# Recognition of an ATP synthase epsilon chain by a nanobody

A protein surface built largely from β-strands offers a binder little to reach into. On the ATP synthase epsilon chain from Chloroflexota, the site considered here set hydrophobic side chains beside acidic ones, so a nanobody (VHH) had to cover the former while accommodating the latter. All structures and binding effects described here were computed predictions, not measurements.

Target sequence: MSSTHVEIITLEKVVYSGDVESVVVPGAEGQLGILANHASLMSILSTGLIRLISEGNEVRFNVDGGFIEVNKNSVTILADSCETVE

Starting nanobody: QVQLVESGGGLVQAGGSLRLSCAASGSISRIYIMGWYRQAPGKQREVVATSSSSGITLYADSVKGRFTISRDNDKNTVDLQMNNLKPEDTADYYCRAIVLLRSGEVTNYWGQGTQVTVSS

Predicted starting complex, target first:
Amino acid sequence: MSSTHVEIITLEKVVYSGDVESVVVPGAEGQLGILANHASLMSILSTGLIRLISEGNEVRFNVDGGFIEVNKNSVTILADSCETVE
Amino acid sequence: QVQLVESGGGLVQAGGSLRLSCAASGSISRIYIMGWYRQAPGKQREVVATSSSSGITLYADSVKGRFTISRDNDKNTVDLQMNNLKPEDTADYYCRAIVLLRSGEVTNYWGQGTQVTVSS
């Protein structure tokens, strides 16, 4: 199984929690793509688009800064602001 | 409700070392990240080093190899060991924590700051 558990958390509450195949985030040095079993890292997020991709579907969020932590098959995004994009 | 208290700043000669410490207290359920930022006169505040509760760290390129962040989850403290200090490290250093309060609210806190001055 190649999935990653993602939580997106703002200063208000948890905005998203679920399993996905890949996560793309706006890292400080460009887009950062995360798949299952990615090496552990922490990075600062810039302003941009988070993309959560599973089974050909994509859920998108606008974020304006924050942090991403990747640890084994777990991704935590601590966003300064976060809005779902249709 | 939550306070961050920094200590350890001061005046040091270039090449010297300092250790900063920050303790978080209050109605805390969990601390997601704790870390250190700095701001030199006329510059934007920038990240120096951060640590997650699982021990994953992030360092600014300018301090890699010289600074070491360590975190004690039991004491809610984060320390920054600063070695081989340079004049360009002169700044106000601030502790930051992103926390889950016992009320269920997620928020962040900043310390008051501690001055580090590195003389040549």

Residues are numbered sequentially along each chain, without an antibody numbering scheme. Each variant was made from, and compared with, the best design so far, called the reference.

## p.Val106Leu

Leucine at CDR3 position 106 ranked lower than the starting design. Valine had rested against the target's Ile9 and Leu11, whereas the variant could not be placed reliably. Moving the branch point away from the backbone may have disturbed the fit.

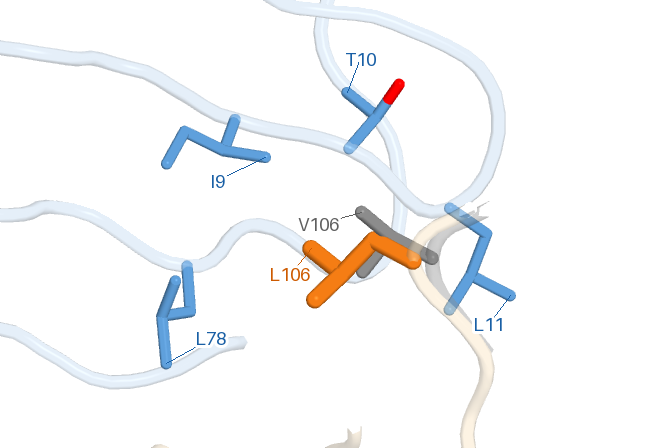
The p.Val106Leu edit near target Ile9 and Leu11, with the old side chain gray, the new one orange and target residues blue. Throughout, dashed lines are the polar contacts of just the one model drawn; a bond that most other predictions lack is treated as absent in the text.

## p.Thr50Val + p.Ser53Glu + p.Ile98Trp

This variant ranked higher and became the reference. In CDR2, Val50 kept threonine's contact with target Phe67 while shedding a hydroxyl, and position 53 had no steady partner before or after. In CDR3, Ile98 had touched Phe67, but Trp98 lay against the target's Leu11, Leu78 and Ala79. A broad indole plausibly suited that hydrophobic patch, although no edit was tested alone.

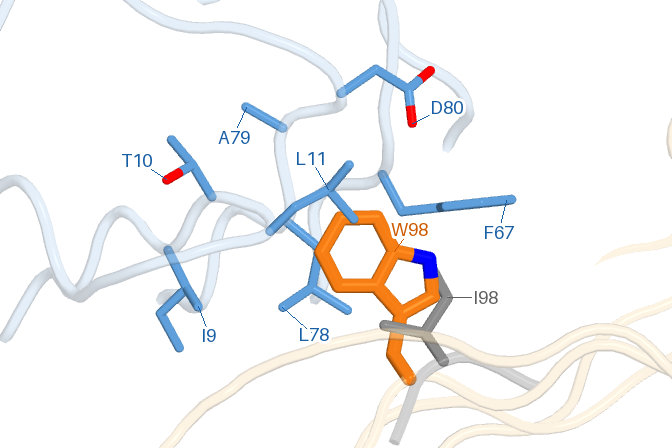
The p.Ile98Trp edit among target Leu11, Phe67, Leu78 and Ala79.

## p.Ser52Asp

Aspartate at CDR2 position 52 lowered the ranking. Serine had hydrogen-bonded to target Glu69, and its replacement left the binding geometry uncertain. Repulsion between neighbouring carboxylates was a likely cause.

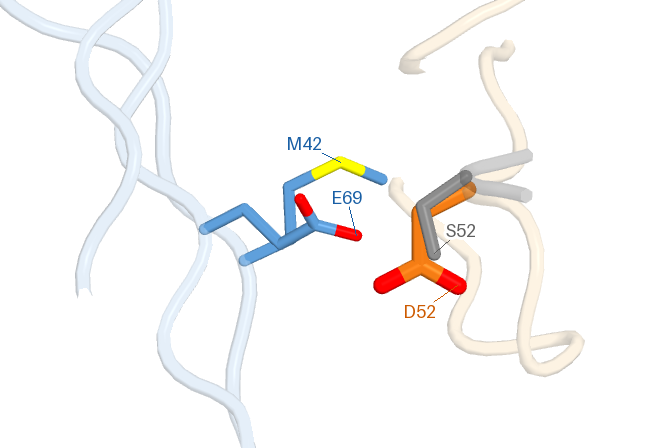
The p.Ser52Asp edit beside target Met42 and Glu69.

## p.Tyr32Thr + p.Val50Ser + p.Ile56Ser

Together these edits ranked far lower, and no dependable complex emerged. In the reference, CDR1 Tyr32 covered target Ile9 and Leu78, Val50 met Phe67, and CDR2 Ile56 lay across Leu41, Met42, Glu69 and Asn71. Small polar replacements probably removed too much hydrophobic surface.

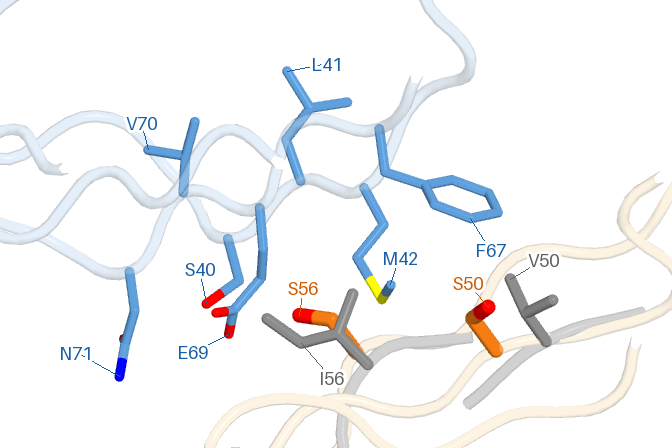
The p.Ile56Ser and p.Val50Ser edits near target Leu41, Met42, Phe67 and Glu69.

## p.Ile56Val + p.Leu58Phe

The ranking was essentially unchanged, and the reference stayed. The shorter Val56 retained target Leu41 and Met42 but no longer reached Glu69 or Asn71. Also in CDR2, Phe58 kept leucine's contacts with target Met42 and Ile44 while giving up Ser43 and Phe67. Preserving the central hydrophobic contacts may have been enough.

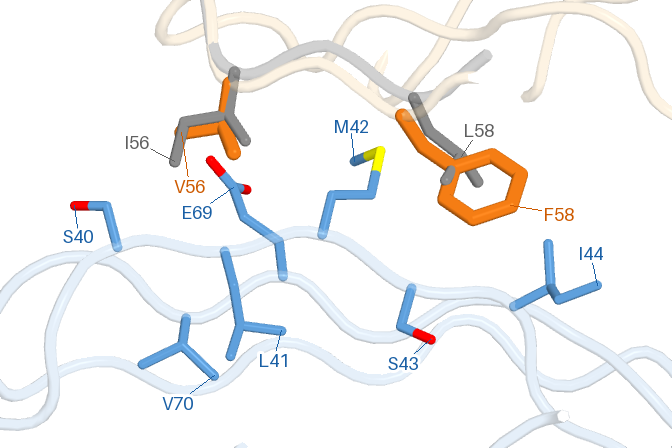
The p.Ile56Val and p.Leu58Phe edits along target Leu41, Met42 and Ile44.

## p.Ile33Trp

With tryptophan at CDR1 position 33, the design ranked lower. Isoleucine had fitted among the target's Met42, Phe67 and Leu78, but the indole missed Met42. The binder's Tyr32 also lost target Leu78, and its Leu58 lost Phe67, suggesting that the added bulk displaced other side chains.

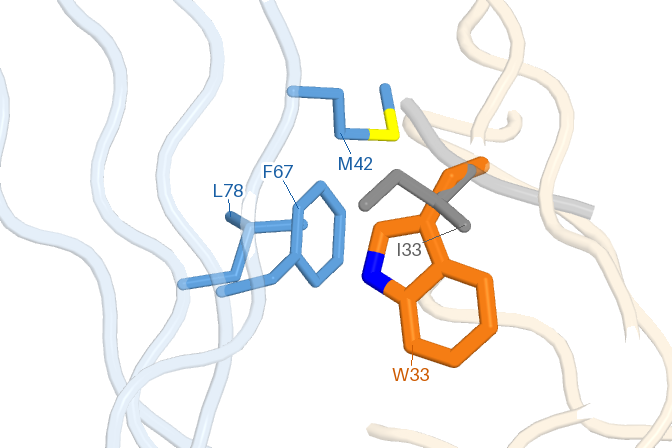
The p.Ile33Trp edit among target Met42, Phe67 and Leu78.

## p.Ile33Leu + p.Leu58Phe

This pair ranked higher and was carried forward. Leu33 met the target's Met42, Phe67 and Leu78, just as isoleucine had. Phe58 again concentrated on Met42 and Ile44, and the binder's Ile56 regained an earlier contact with target Ser40. A better fit of shapes was possible, but the contacts did not reveal which edit mattered.

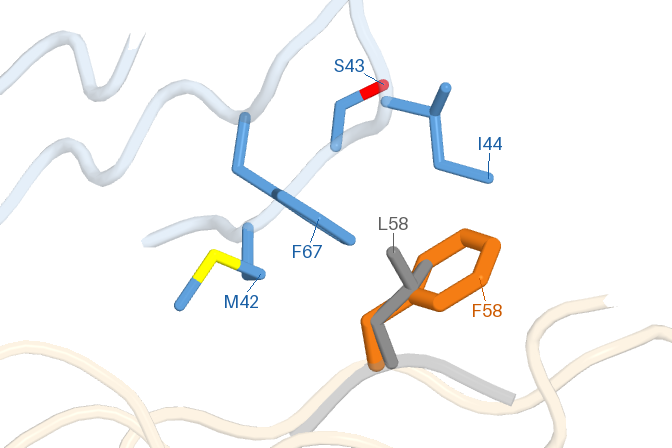
The p.Leu58Phe edit beside target Met42, Ser43, Ile44 and Phe67.

## p.Ser52Gly

The glycine variant ranked far higher and became the reference. Serine's hydrogen bond to target Glu69 disappeared, and Gly52 only grazed Met42 and Glu69. The binder's Ser54 gave up its side-chain bonds to Glu69 and Asn71, but the backbone at Glu53 and Ser54 now bonded to Glu69. In CDR1, Arg30 gained a salt bridge with target Glu7.

Backbone amides in a turn can cradle a carboxylate. Removing the side chain probably gave CDR2 the room or flexibility to do so.

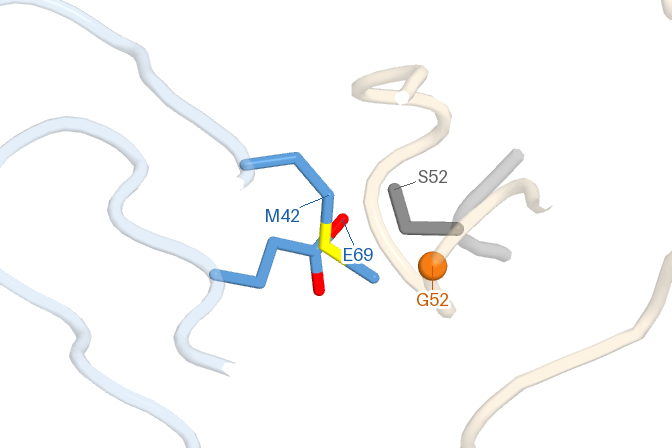
The p.Ser52Gly edit beside target Met42 and Glu69.

## p.Gly52Ser + p.Phe58Gln

These edits sent the design far lower in the ranking. The side chains of Ser52 and Ser54 again bonded to target Glu69, while the backbone bonds from positions 53 and 54 and the Arg30 salt bridge vanished. Gln58 still touched target Met42 and Ile44, though with a polar amide in place of a ring. Undoing the glycine edit probably accounted for much of the decline, leaving glutamine's share unknown.

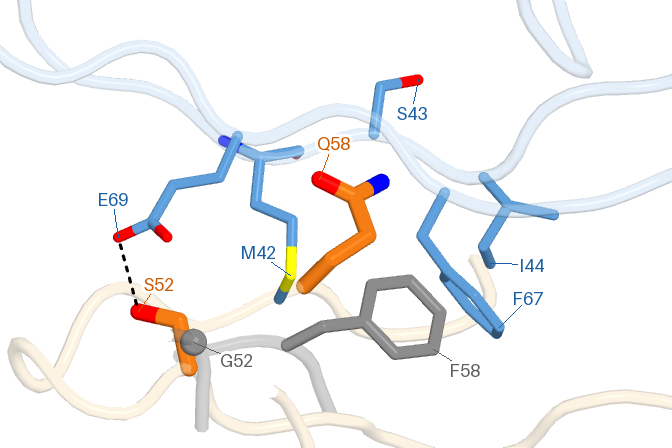
The p.Phe58Gln and p.Gly52Ser edits near target Met42, Ile44 and Glu69.

## p.Ile56Lys + p.Trp98Ile + p.Val106Lys

Far lower was also where this combination ranked, with no trustworthy placement. Ile56 had covered target Ser40 to Met42, and Val106 had met Ile9, Glu12 and Lys13. Trp98 had spanned Ile9 to Leu11, Leu78 and Ala79 and hydrogen-bonded to the Thr10 backbone. Isoleucine could not supply that side-chain bond, and the lysines presumably brought charge to surfaces that suited hydrocarbon.

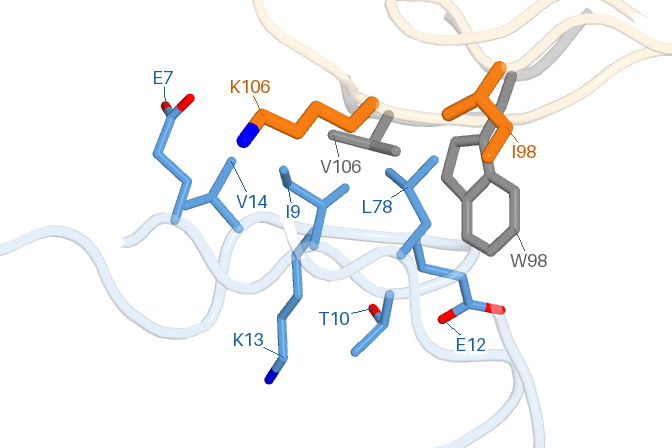
The p.Val106Lys and p.Trp98Ile edits, laid onto the reference pose, near target Ile9, Thr10, Lys13 and Leu78.

## p.Leu33Phe

Phenylalanine at position 33 ranked far below leucine. It kept target Met42, Phe67 and Leu78 and added Glu69 and Thr76. However, the binder's Tyr32 lost target Leu78, and Trp98 lost its bond to Thr10. As with tryptophan here, an aromatic ring seemed to gain room at its neighbours' expense.

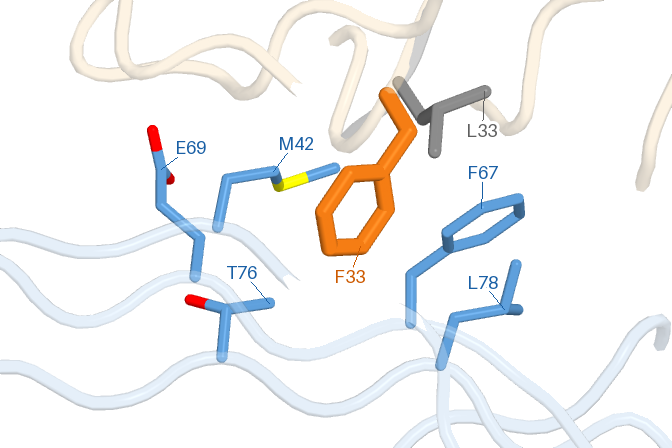
The p.Leu33Phe edit among target Met42, Phe67, Glu69, Thr76 and Leu78.

## p.Tyr32Ile + p.Leu33Gly + p.Ser54Thr

The ranking fell far lower with this set. Ile32 preserved tyrosine's contacts with target Ile9 and Leu78, and Thr54 added hydrogen bonds to Glu69 and Asn71. Gly33, however, made no lasting contact, and Trp98 shifted from target Thr10 and Leu11 toward Phe67. Vacating leucine's hydrophobic site was a plausible cause, though it was not isolated.

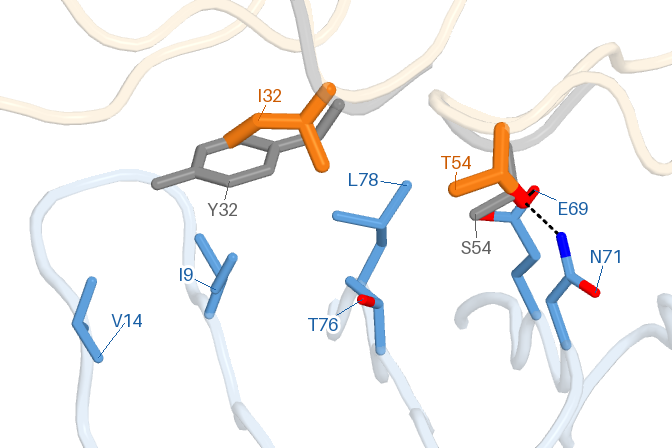
The p.Tyr32Ile and p.Ser54Thr edits near target Ile9, Glu69, Asn71 and Leu78.

## p.Arg30His + p.Val106Tyr

This variant ranked lower. His30, shorter than arginine and usually uncharged, lost the salt bridge to target Glu7. Tyr106 extended valine's contacts to target Val14, but the binder's Gly55 lost its backbone bond to Glu69, and Glu53 came close to that like charge. Either edit could have been responsible.

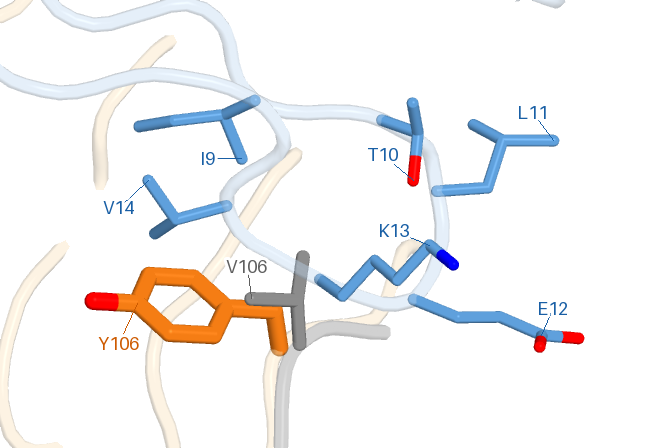
The p.Val106Tyr edit beside target Ile9, Glu12, Lys13 and Val14.

## p.Arg96Val

Replacing Arg96 in CDR3 with valine gave a lower ranking. Arginine had only brushed the target's Leu11, Phe67 and Asp80, and valine had no persistent partner. Backbone bonds from Gly55 to target Glu69 and from Trp98 to the Thr10 main chain were lost. Arginine may therefore have supported the loops indirectly or offset the nearby acidic Asp80.

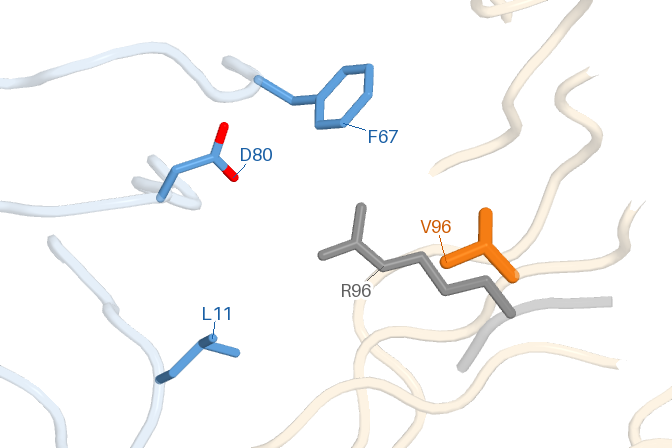
The p.Arg96Val edit near target Leu11, Phe67 and Asp80.

## p.Val106Ile

Isoleucine ranked about level with valine and was not adopted. It met the same target residues, Ile9, Glu12 and Lys13. Since leucine had fared poorly in the starting design, branching close to the backbone may have been the useful feature.

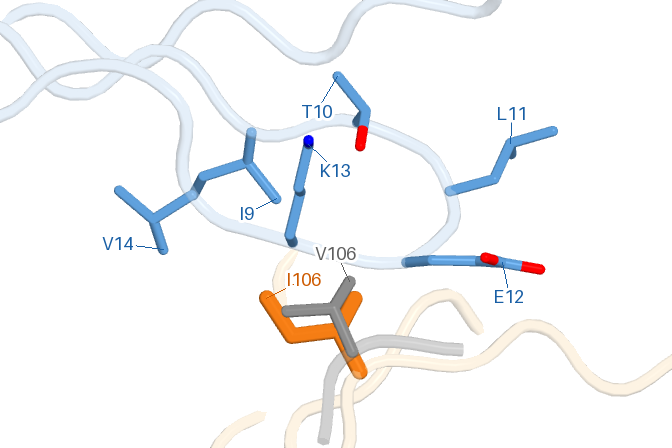
The p.Val106Ile edit beside target Ile9, Glu12 and Lys13.

## p.Phe58Trp

Enlarging the ring at position 58 ranked lower. Trp58 touched target Met42 and Ile44, as phenylalanine had. Leu33 lost Met42, but that also happened in the neutral Ile106 variant, so the contacts left the decline unexplained.

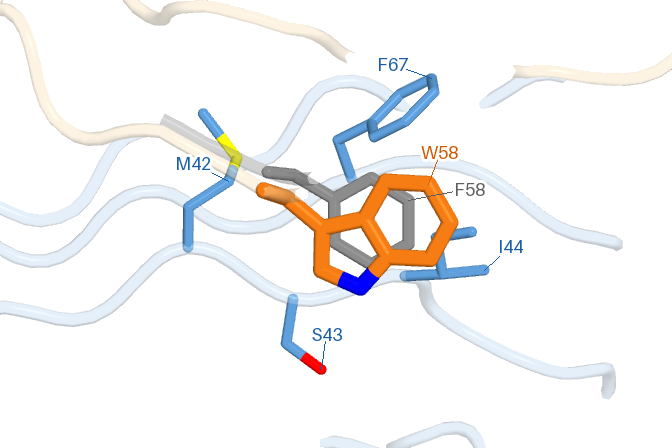
The p.Phe58Trp edit beside target Met42 and Ile44.

## p.Thr57Trp + p.Thr107Tyr

The double aromatic variant ranked far lower, and its position on the target was unresolved. Thr57 in CDR2 had only skimmed target Met42, and Thr107 in CDR3 had scarcely reached Leu11. Such light contacts explained little, although large rings may have crowded the interface or altered the loops.

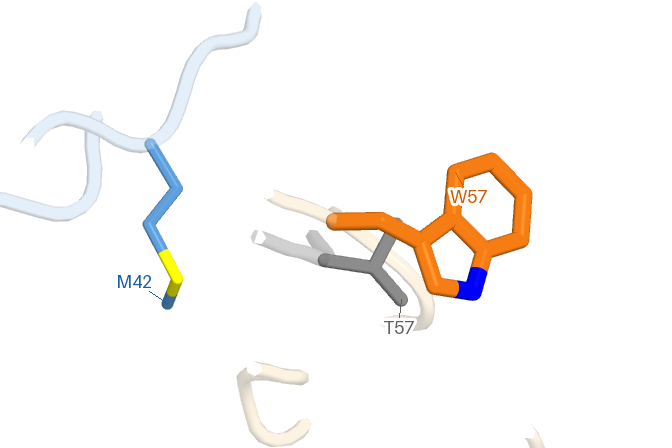
The p.Thr57Trp edit near target Met42.

## The resulting design

The best design combined p.Ile33Leu + p.Thr50Val + p.Ser52Gly + p.Ser53Glu + p.Leu58Phe + p.Ile98Trp. It ranked far higher than the start, with a confidently predicted interface.

Final nanobody: QVQLVESGGGLVQAGGSLRLSCAASGSISRIYLMGWYRQAPGKQREVVAVSGESGITFYADSVKGRFTISRDNDKNTVDLQMNNLKPEDTADYYCRAWVLLRSGEVTNYWGQGTQVTVSS

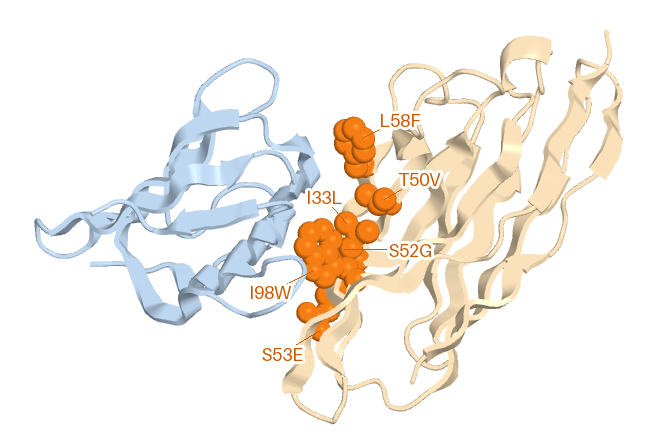
The whole final complex, with the target pale blue, the binder pale orange and side chains that differ from the start as orange spheres.

## What this target asked of a binder

The predictions favored hydrophobic side chains of carefully matched size. At the centre, binder position 33 needed a medium aliphatic residue against target Met42, Phe67 and Leu78. Around it, Tyr32 covered target Ile9 and Leu78, Val50 met Phe67, and Ile56 and Phe58 flanked Met42. In CDR3, the favored design placed tryptophan at 98 over target Leu11, Leu78 and Ala79, and valine at 106 beside Ile9, where isoleucine served about as well.

For the acidic residues, the clearest preference was glycine at binder position 52, with the backbone of residues 53 to 56 bonding to target Glu69. The predictions also favored keeping Arg96, while Arg30 supplied a salt bridge to target Glu7.

They disfavored aspartate or serine at 52, aromatic rings at 33, tryptophan at 58 and leucine at 106. Combinations that put polar or charged residues on the hydrophobic contacts, or large rings at 57 and 107, also ranked lower.